Client: My target is a peptidase A2 domain-containing protein from Planctomycetota, possibly just one domain of it.

Target sequence: MEGLLDTGSDDTVFPERVAARIGVDLTHAPTGGASGVGGGTALLRYAEVVLRLSDGREHRQWTARVGFTSAPLKRPLFGFAGFLQYFTASFHGDREEVELTINRLYQGT

My starting design, a 66-residue minibinder: GKLKAPFYLFLFGEDENGKRVPHPFILPKKYADDPEVIERAERLYEEVVKEEGAEDVEDEVIEFVN

Co-folded model of the target and the binder:
Amino acid sequence: MEGLLDTGSDDTVFPERVAARIGVDLTHAPTGGASGVGGGTALLRYAEVVLRLSDGREHRQWTARVGFTSAPLKRPLFGFAGFLQYFTASFHGDREEVELTINRLYQGT
Amino acid sequence: GKLKAPFYLFLFGEDENGKRVPHPFILPKKYADDPEVIERAERLYEEVVKEEGAEDVEDEVIEFVN
């Protein structure tokens, strides 16, 4: 999970197979483009999902509009919109640890 | 409240009846050999599906990604 945080991504992005698995219909979803590290613009279909993040002790749960793509995506990207915008992230290279604290934009439970 | 790695992320959608449909946990592949992380993910999945009233899919409860 922590290796999937992507400060270089404007969107939070999953493969379209994830939408199918959780029963999210993308047929009429709004679309947009995302620039990726791989150099191209991928087509995104947006839908609202519920995200829940746990560290085993506590959890945070919120509704997020996330992008789904049919473009080759080896792993989900947890970018600014729908994910990082709600957290203050601390990266501790000396301990190989990542910490997340909700910020004032968070509206979940 | 700080949350500390490892993080366990769930996604939920809804079926026609408004029932939540969970995705298996998405975890980095480096944890595939970590029994403590795996056991915790399995327990958390059971807790979440019970709490949300979701039906388990018969698939894996964890999806490892590169």

What is the site like?

Consultant: The binder's first strand pairs with the target strand running from V50 to S54, beside a hydrophobic patch that includes target F14, I22, L53 and F78. Charged target residues such as R52, D55 and E99 lie around it. Every structure and binding effect here is a computed estimate, not a measurement.

Client: The first round makes Y8N and V21E. Would you keep that variant or drop it?

Consultant: Drop it; predicted binding suffers greatly. In the start, binder Y8 lies against target S54 and D55, and binder V21 against target I22. The variant cannot be placed reliably, so its contacts are unknown. Losing the ring or putting a charge beside I22 could each be costly.

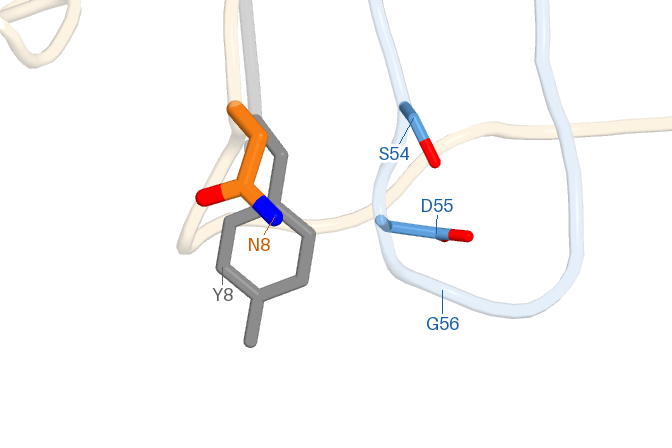
Y8N near target S54, D55 and G56, with the old side chain gray, the new one orange and target residues blue. In every panel, a dashed line is a polar contact in that particular model; only those that persist from model to model count as bonds in the text.

Client: How do Y8V and L9V alter the interaction?

Consultant: They leave its predicted strength about the same. Binder V8 keeps the backbone hydrogen bond to target S54 but loses the ring's contacts. Binder V9 still meets target L53 and F78, trading M1 for F83. The binder shifts position, which may compensate for the smaller side chains. The start remains the current lead.

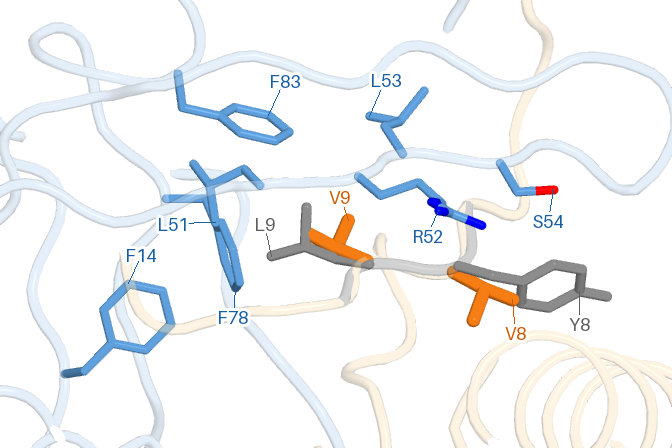
L9V and Y8V with target L53, S54, F78 and F83.

Client: Is the variant with L3I and Y8I predicted to be the better binder?

Consultant: No, predicted worse. Binder I3 keeps its backbone bond to target L100 but exchanges S54 for E58 and H59. Binder I8 loses tyrosine's side-chain contacts with target S54 and D55. Both changes loosen contact with S54, a possible cause.

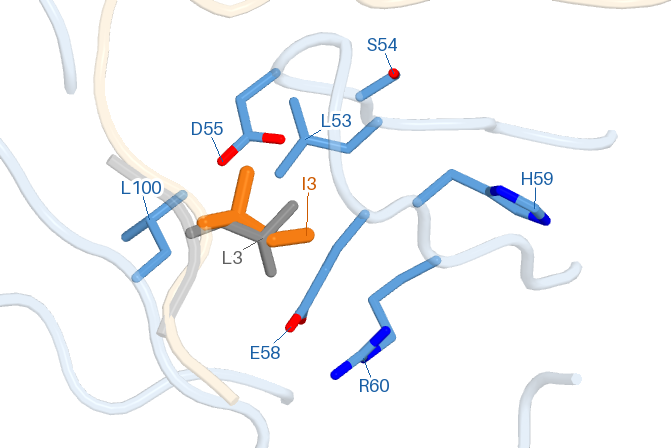
L3I among target L53, D55, E58, H59 and R60.

Client: Does the K4R and F10W variant lose affinity?

Consultant: Yes, a great deal in the prediction. Yet binder R4 still meets target D55 and E99, and binder W10 still bonds to and rests against target R52. Both are bulkier than before, but the contacts don't explain the drop.

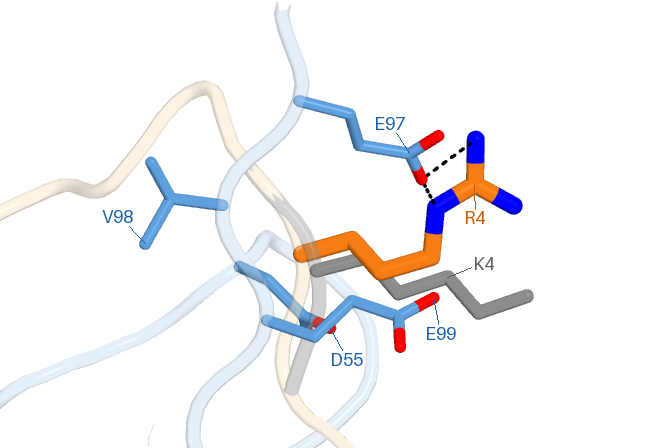
K4R beside target D55, V98 and E99.

Client: Keep or drop F12S with L44F?

Consultant: Drop it; modelled binding suffers. The ring of binder F12 covers target V50 and R52, whereas serine retains only the backbone bond to V50. Binder F44 touches target G56 as leucine does. The lost ring is the likelier cause, though the pair isn't separated.

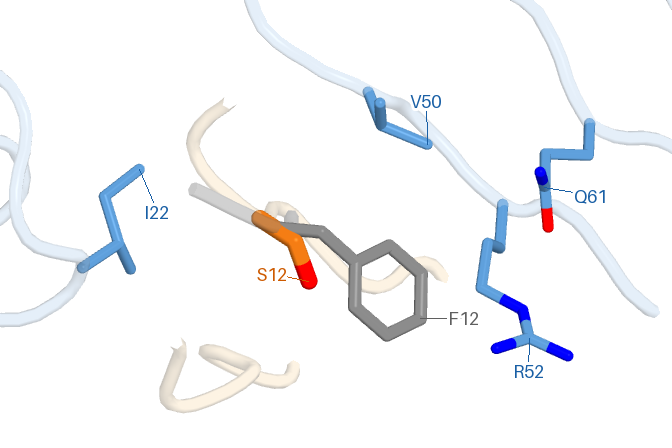
F12S with target V50 and R52.

Client: What do A5H and P6N do to the interaction?

Consultant: It is predicted to be sharply diminished. Binder H5 keeps the backbone bond to target V98 but leans on E97 instead of E2, and binder F7 loses target V98. Position 6 hardly meets the target either way, so proline may matter by shaping the binder's loop.

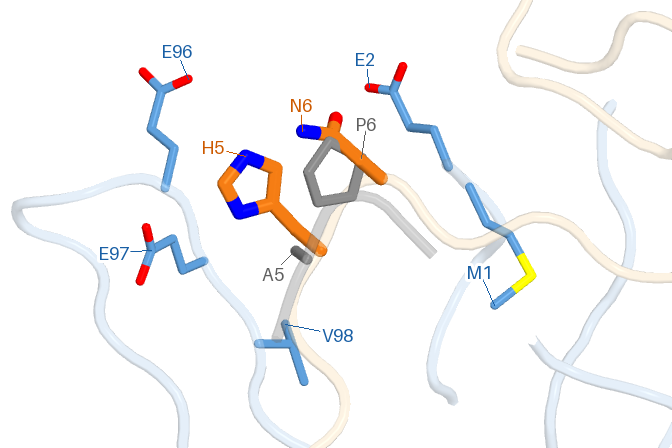
A5H and P6N near target E2, E97 and V98.

Client: Do F10A and V48L make a better binder?

Consultant: No, predicted comparable, so the start stays. Binder A10 gives up the ring's contact with target R52 but keeps the backbone bond. Binder L48 touches R52 as valine does. The ring seems dispensable, at least alongside that larger leucine.

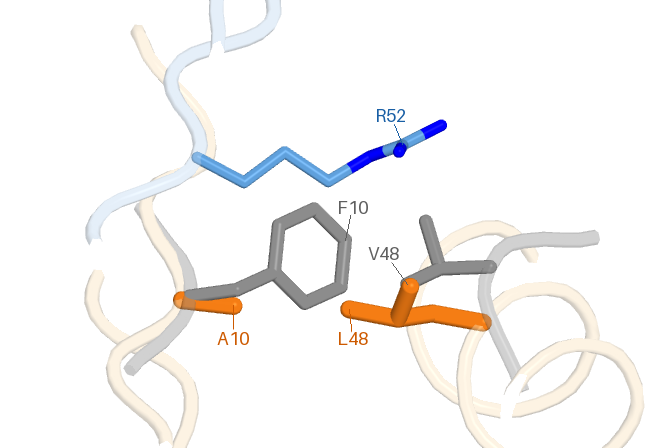
F10A and V48L around target R52.

Client: Is affinity lost with F10E and V21I?

Consultant: No, predicted affinity is roughly preserved, and the current lead stands. Binder E10 keeps the backbone bond to target R52 but forms no salt bridge, despite the opposite charge. Binder I21 only grazes target I22, which valine contacts properly. Again, position 10 appears to contribute mainly its backbone.

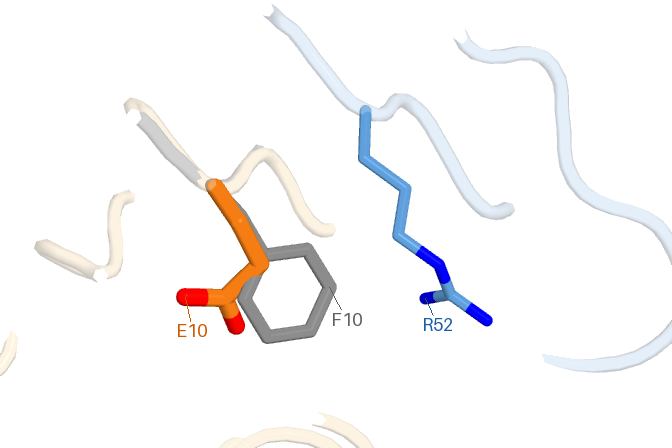
F10E beside target R52.

Client: Would you keep G1H with P22F?

Consultant: Keep it; predicted binding improves, and this becomes the current lead. Binder H1, like glycine, only brushes target E58, R60, L100 and T101, and binder F22 has no lasting target contact. Elsewhere, binder E14 gains a backbone bond to target I22, and binder L9 reaches target F83. The benefit may be indirect: replacing proline could let the second strand settle differently.

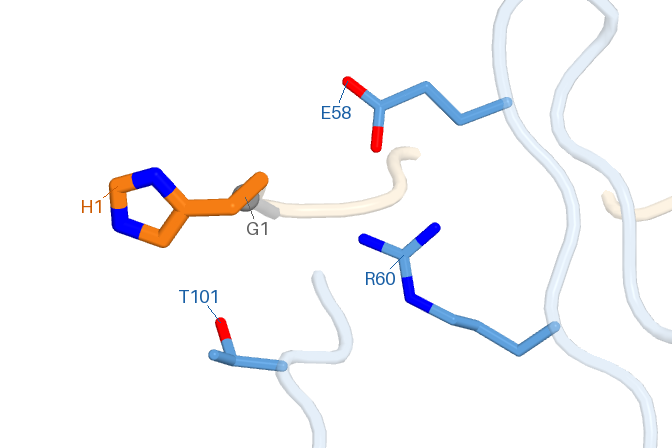
G1H near target E58, R60 and T101.

Client: How do P6K and Y8M affect the interaction?

Consultant: It is greatly diminished in the prediction, with no trustworthy placement of the binder. In the current lead, binder P6 skims target S54 and D55 while binder Y8 rests on them. Swapping two rings for flexible chains may unsettle this stretch.

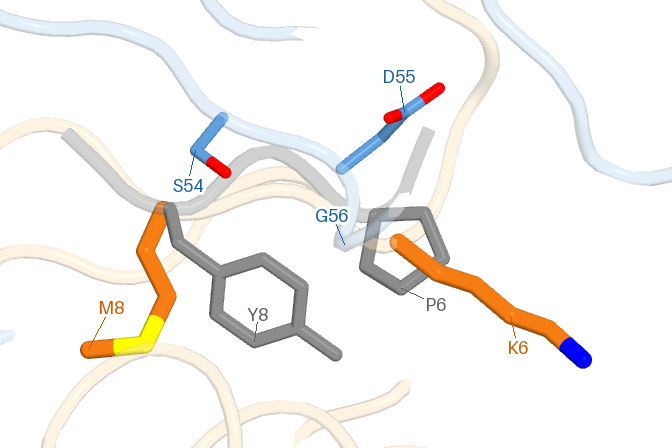
Y8M and P6K near target S54, D55 and G56.

Client: Is the L11V and E58K variant the better binder?

Consultant: Yes, predicted better, so it is now the current lead. Binder V11 keeps leucine's contacts with target F14, I22, V49 and L51, and binder F25 gains target V18. Valine favors strands and may fit this patch more neatly. Binder E58's hydrogen bond to the target M1 backbone is gone, and K58 only grazes target R21. Neither substitution can take sole credit.

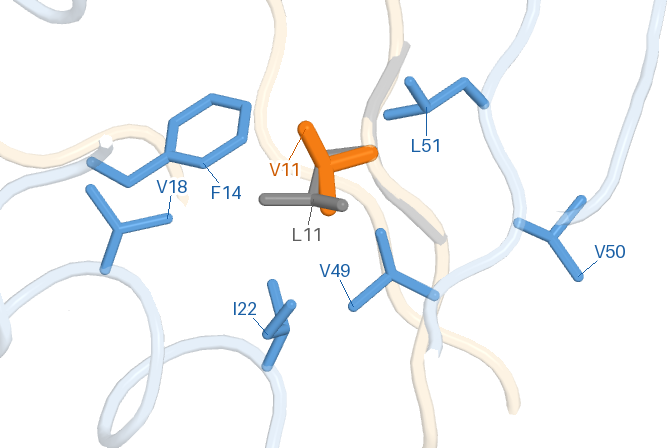
L11V among target F14, I22, V49 and L51.

Client: Does the P6V and L27F variant lose affinity?

Consultant: Yes, the computed loss is large. Binder L27 fits against target G3, L5 and F78; phenylalanine keeps F78 but trades the others for L4. Binder V6 makes little contact, yet binder L3 and K4 lose their hydrogen bonds to target L100 and D55. Either the missing proline or the larger ring could displace that loop.

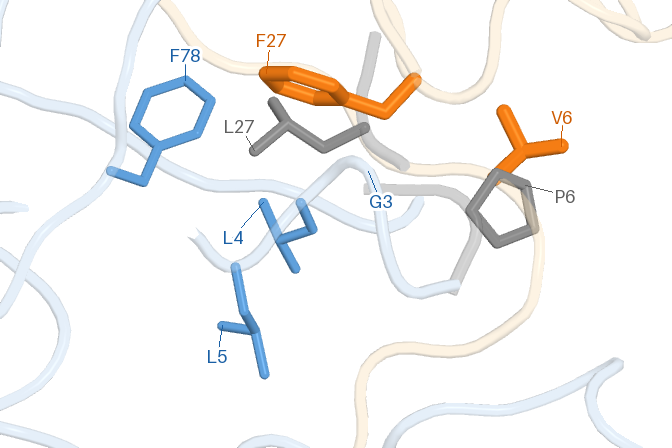
L27F and P6V with target G3, L4, L5 and F78.

Client: Keep or drop K4S with E52D?

Consultant: Drop it; binding is expected to suffer badly. Binder S4 keeps the bond to target D55 but loses lysine's contact with acidic E99. Binder D52 preserves the salt bridge to target R52, while binder D59 loses its bridge to target R17. Shortening either side chain could be responsible.

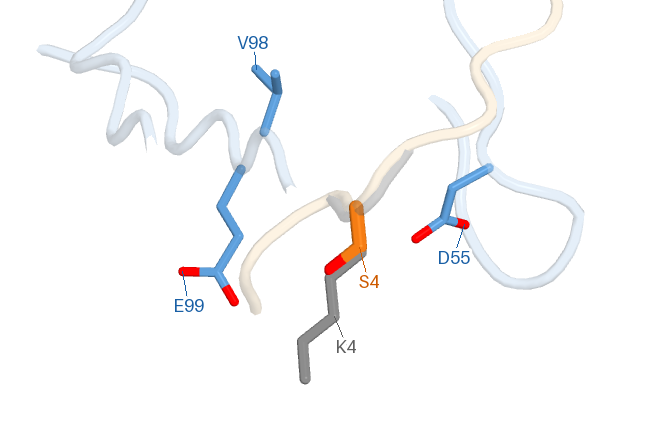
K4S near target D55, V98 and E99.

Client: How do G13S and L44A change the interaction?

Consultant: They are predicted to weaken it severely. Binder S13 presses on target I22, which glycine scarcely touches, and binder E14's backbone bond to I22 disappears. Position 44 only skims target S54 before and after. Serine may crowd the strand, or alanine may undermine the binder's own core.

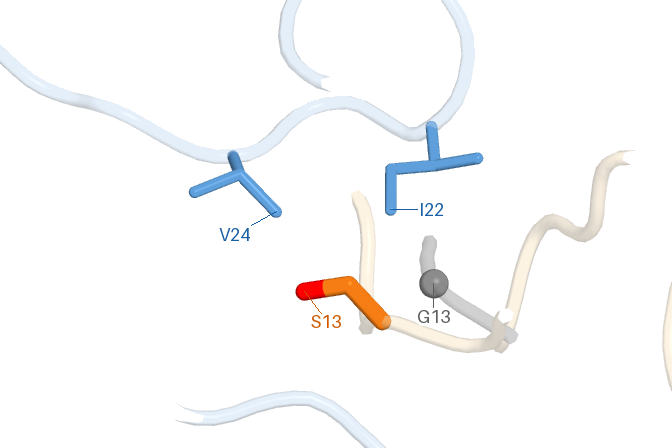
G13S beside target I22 and V24.

Client: Do Y8V and K58E give a better binder?

Consultant: No, predicted worse. Binder V8 again keeps only the backbone bond to target S54. Binder K58's faint contact with target R21 goes, and the restored glutamate finds no steady partner. Y8V was tolerated alongside L9V, so either its cost depends on context or the reversal at 58 matters.

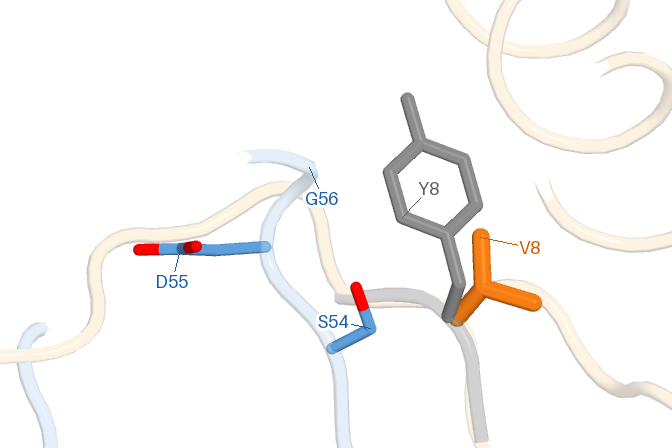
Y8V near target S54, D55 and G56.

Client: Is affinity lost with Y8Q and K29E?

Consultant: Yes, predicted affinity falls steeply. Binder Q8 loses the ring's contacts with target S54 and D55. Binder E29 replaces a like-charge encounter with target R75 by a salt bridge, but loses lysine's contact with target E2 and backbone bond to G3. Binder I26 also loses its backbone bond to target M1. The new charge pair apparently cannot offset these losses.

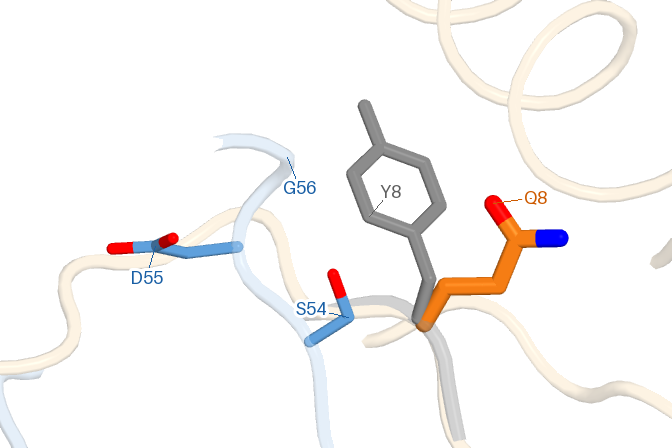
Y8Q near target S54, D55 and G56.

Client: Which design is best overall?

Consultant: The one carrying G1H, P22F, L11V and E58K. It is predicted to bind better than the start, with a confidently modelled interface.

Final sequence: HKLKAPFYLFVFGEDENGKRVFHPFILPKKYADDPEVIERAERLYEEVVKEEGAEDVKDEVIEFVN

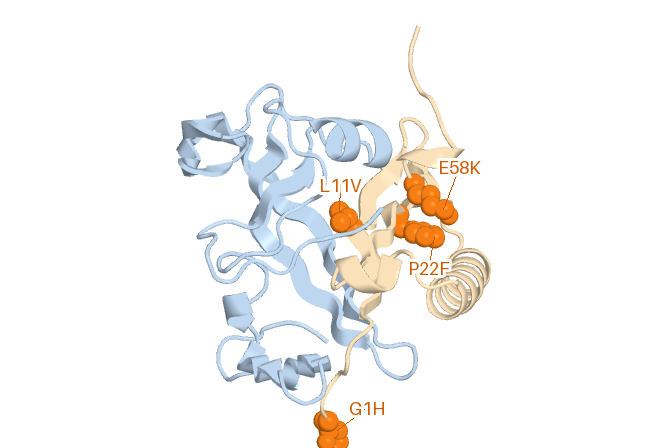
The final complex, target pale blue and binder pale orange, with side chains that differ from the start as orange spheres.

Client: So what does this target want from a binder?

Consultant: The predictions favor backbone pairing: binder positions 8, 10 and 12 with target S54, R52 and V50, positions 3 and 5 with target L100 and V98, position 14 with target I22, and positions 26 and 29 with the target's N-terminus. They favor hydrophobic side chains at binder 3, 7, 9, 11, 25 and 27, with valine sufficient at 11, and rings at 8 and 12. Binder K2 and K4 suit target E99, while binder E52 and D59 pair with target R52 and R17.

Binder position 10 tolerates alanine or glutamate, though tryptophan appears in a much weaker predicted variant. The predictions argue against replacing binder P6, K4 or G13, enlarging L27, removing the rings at 8 and 12, or trading backbone bonds for a salt bridge. Since every substitution comes paired with another, each of these preferences is an inference.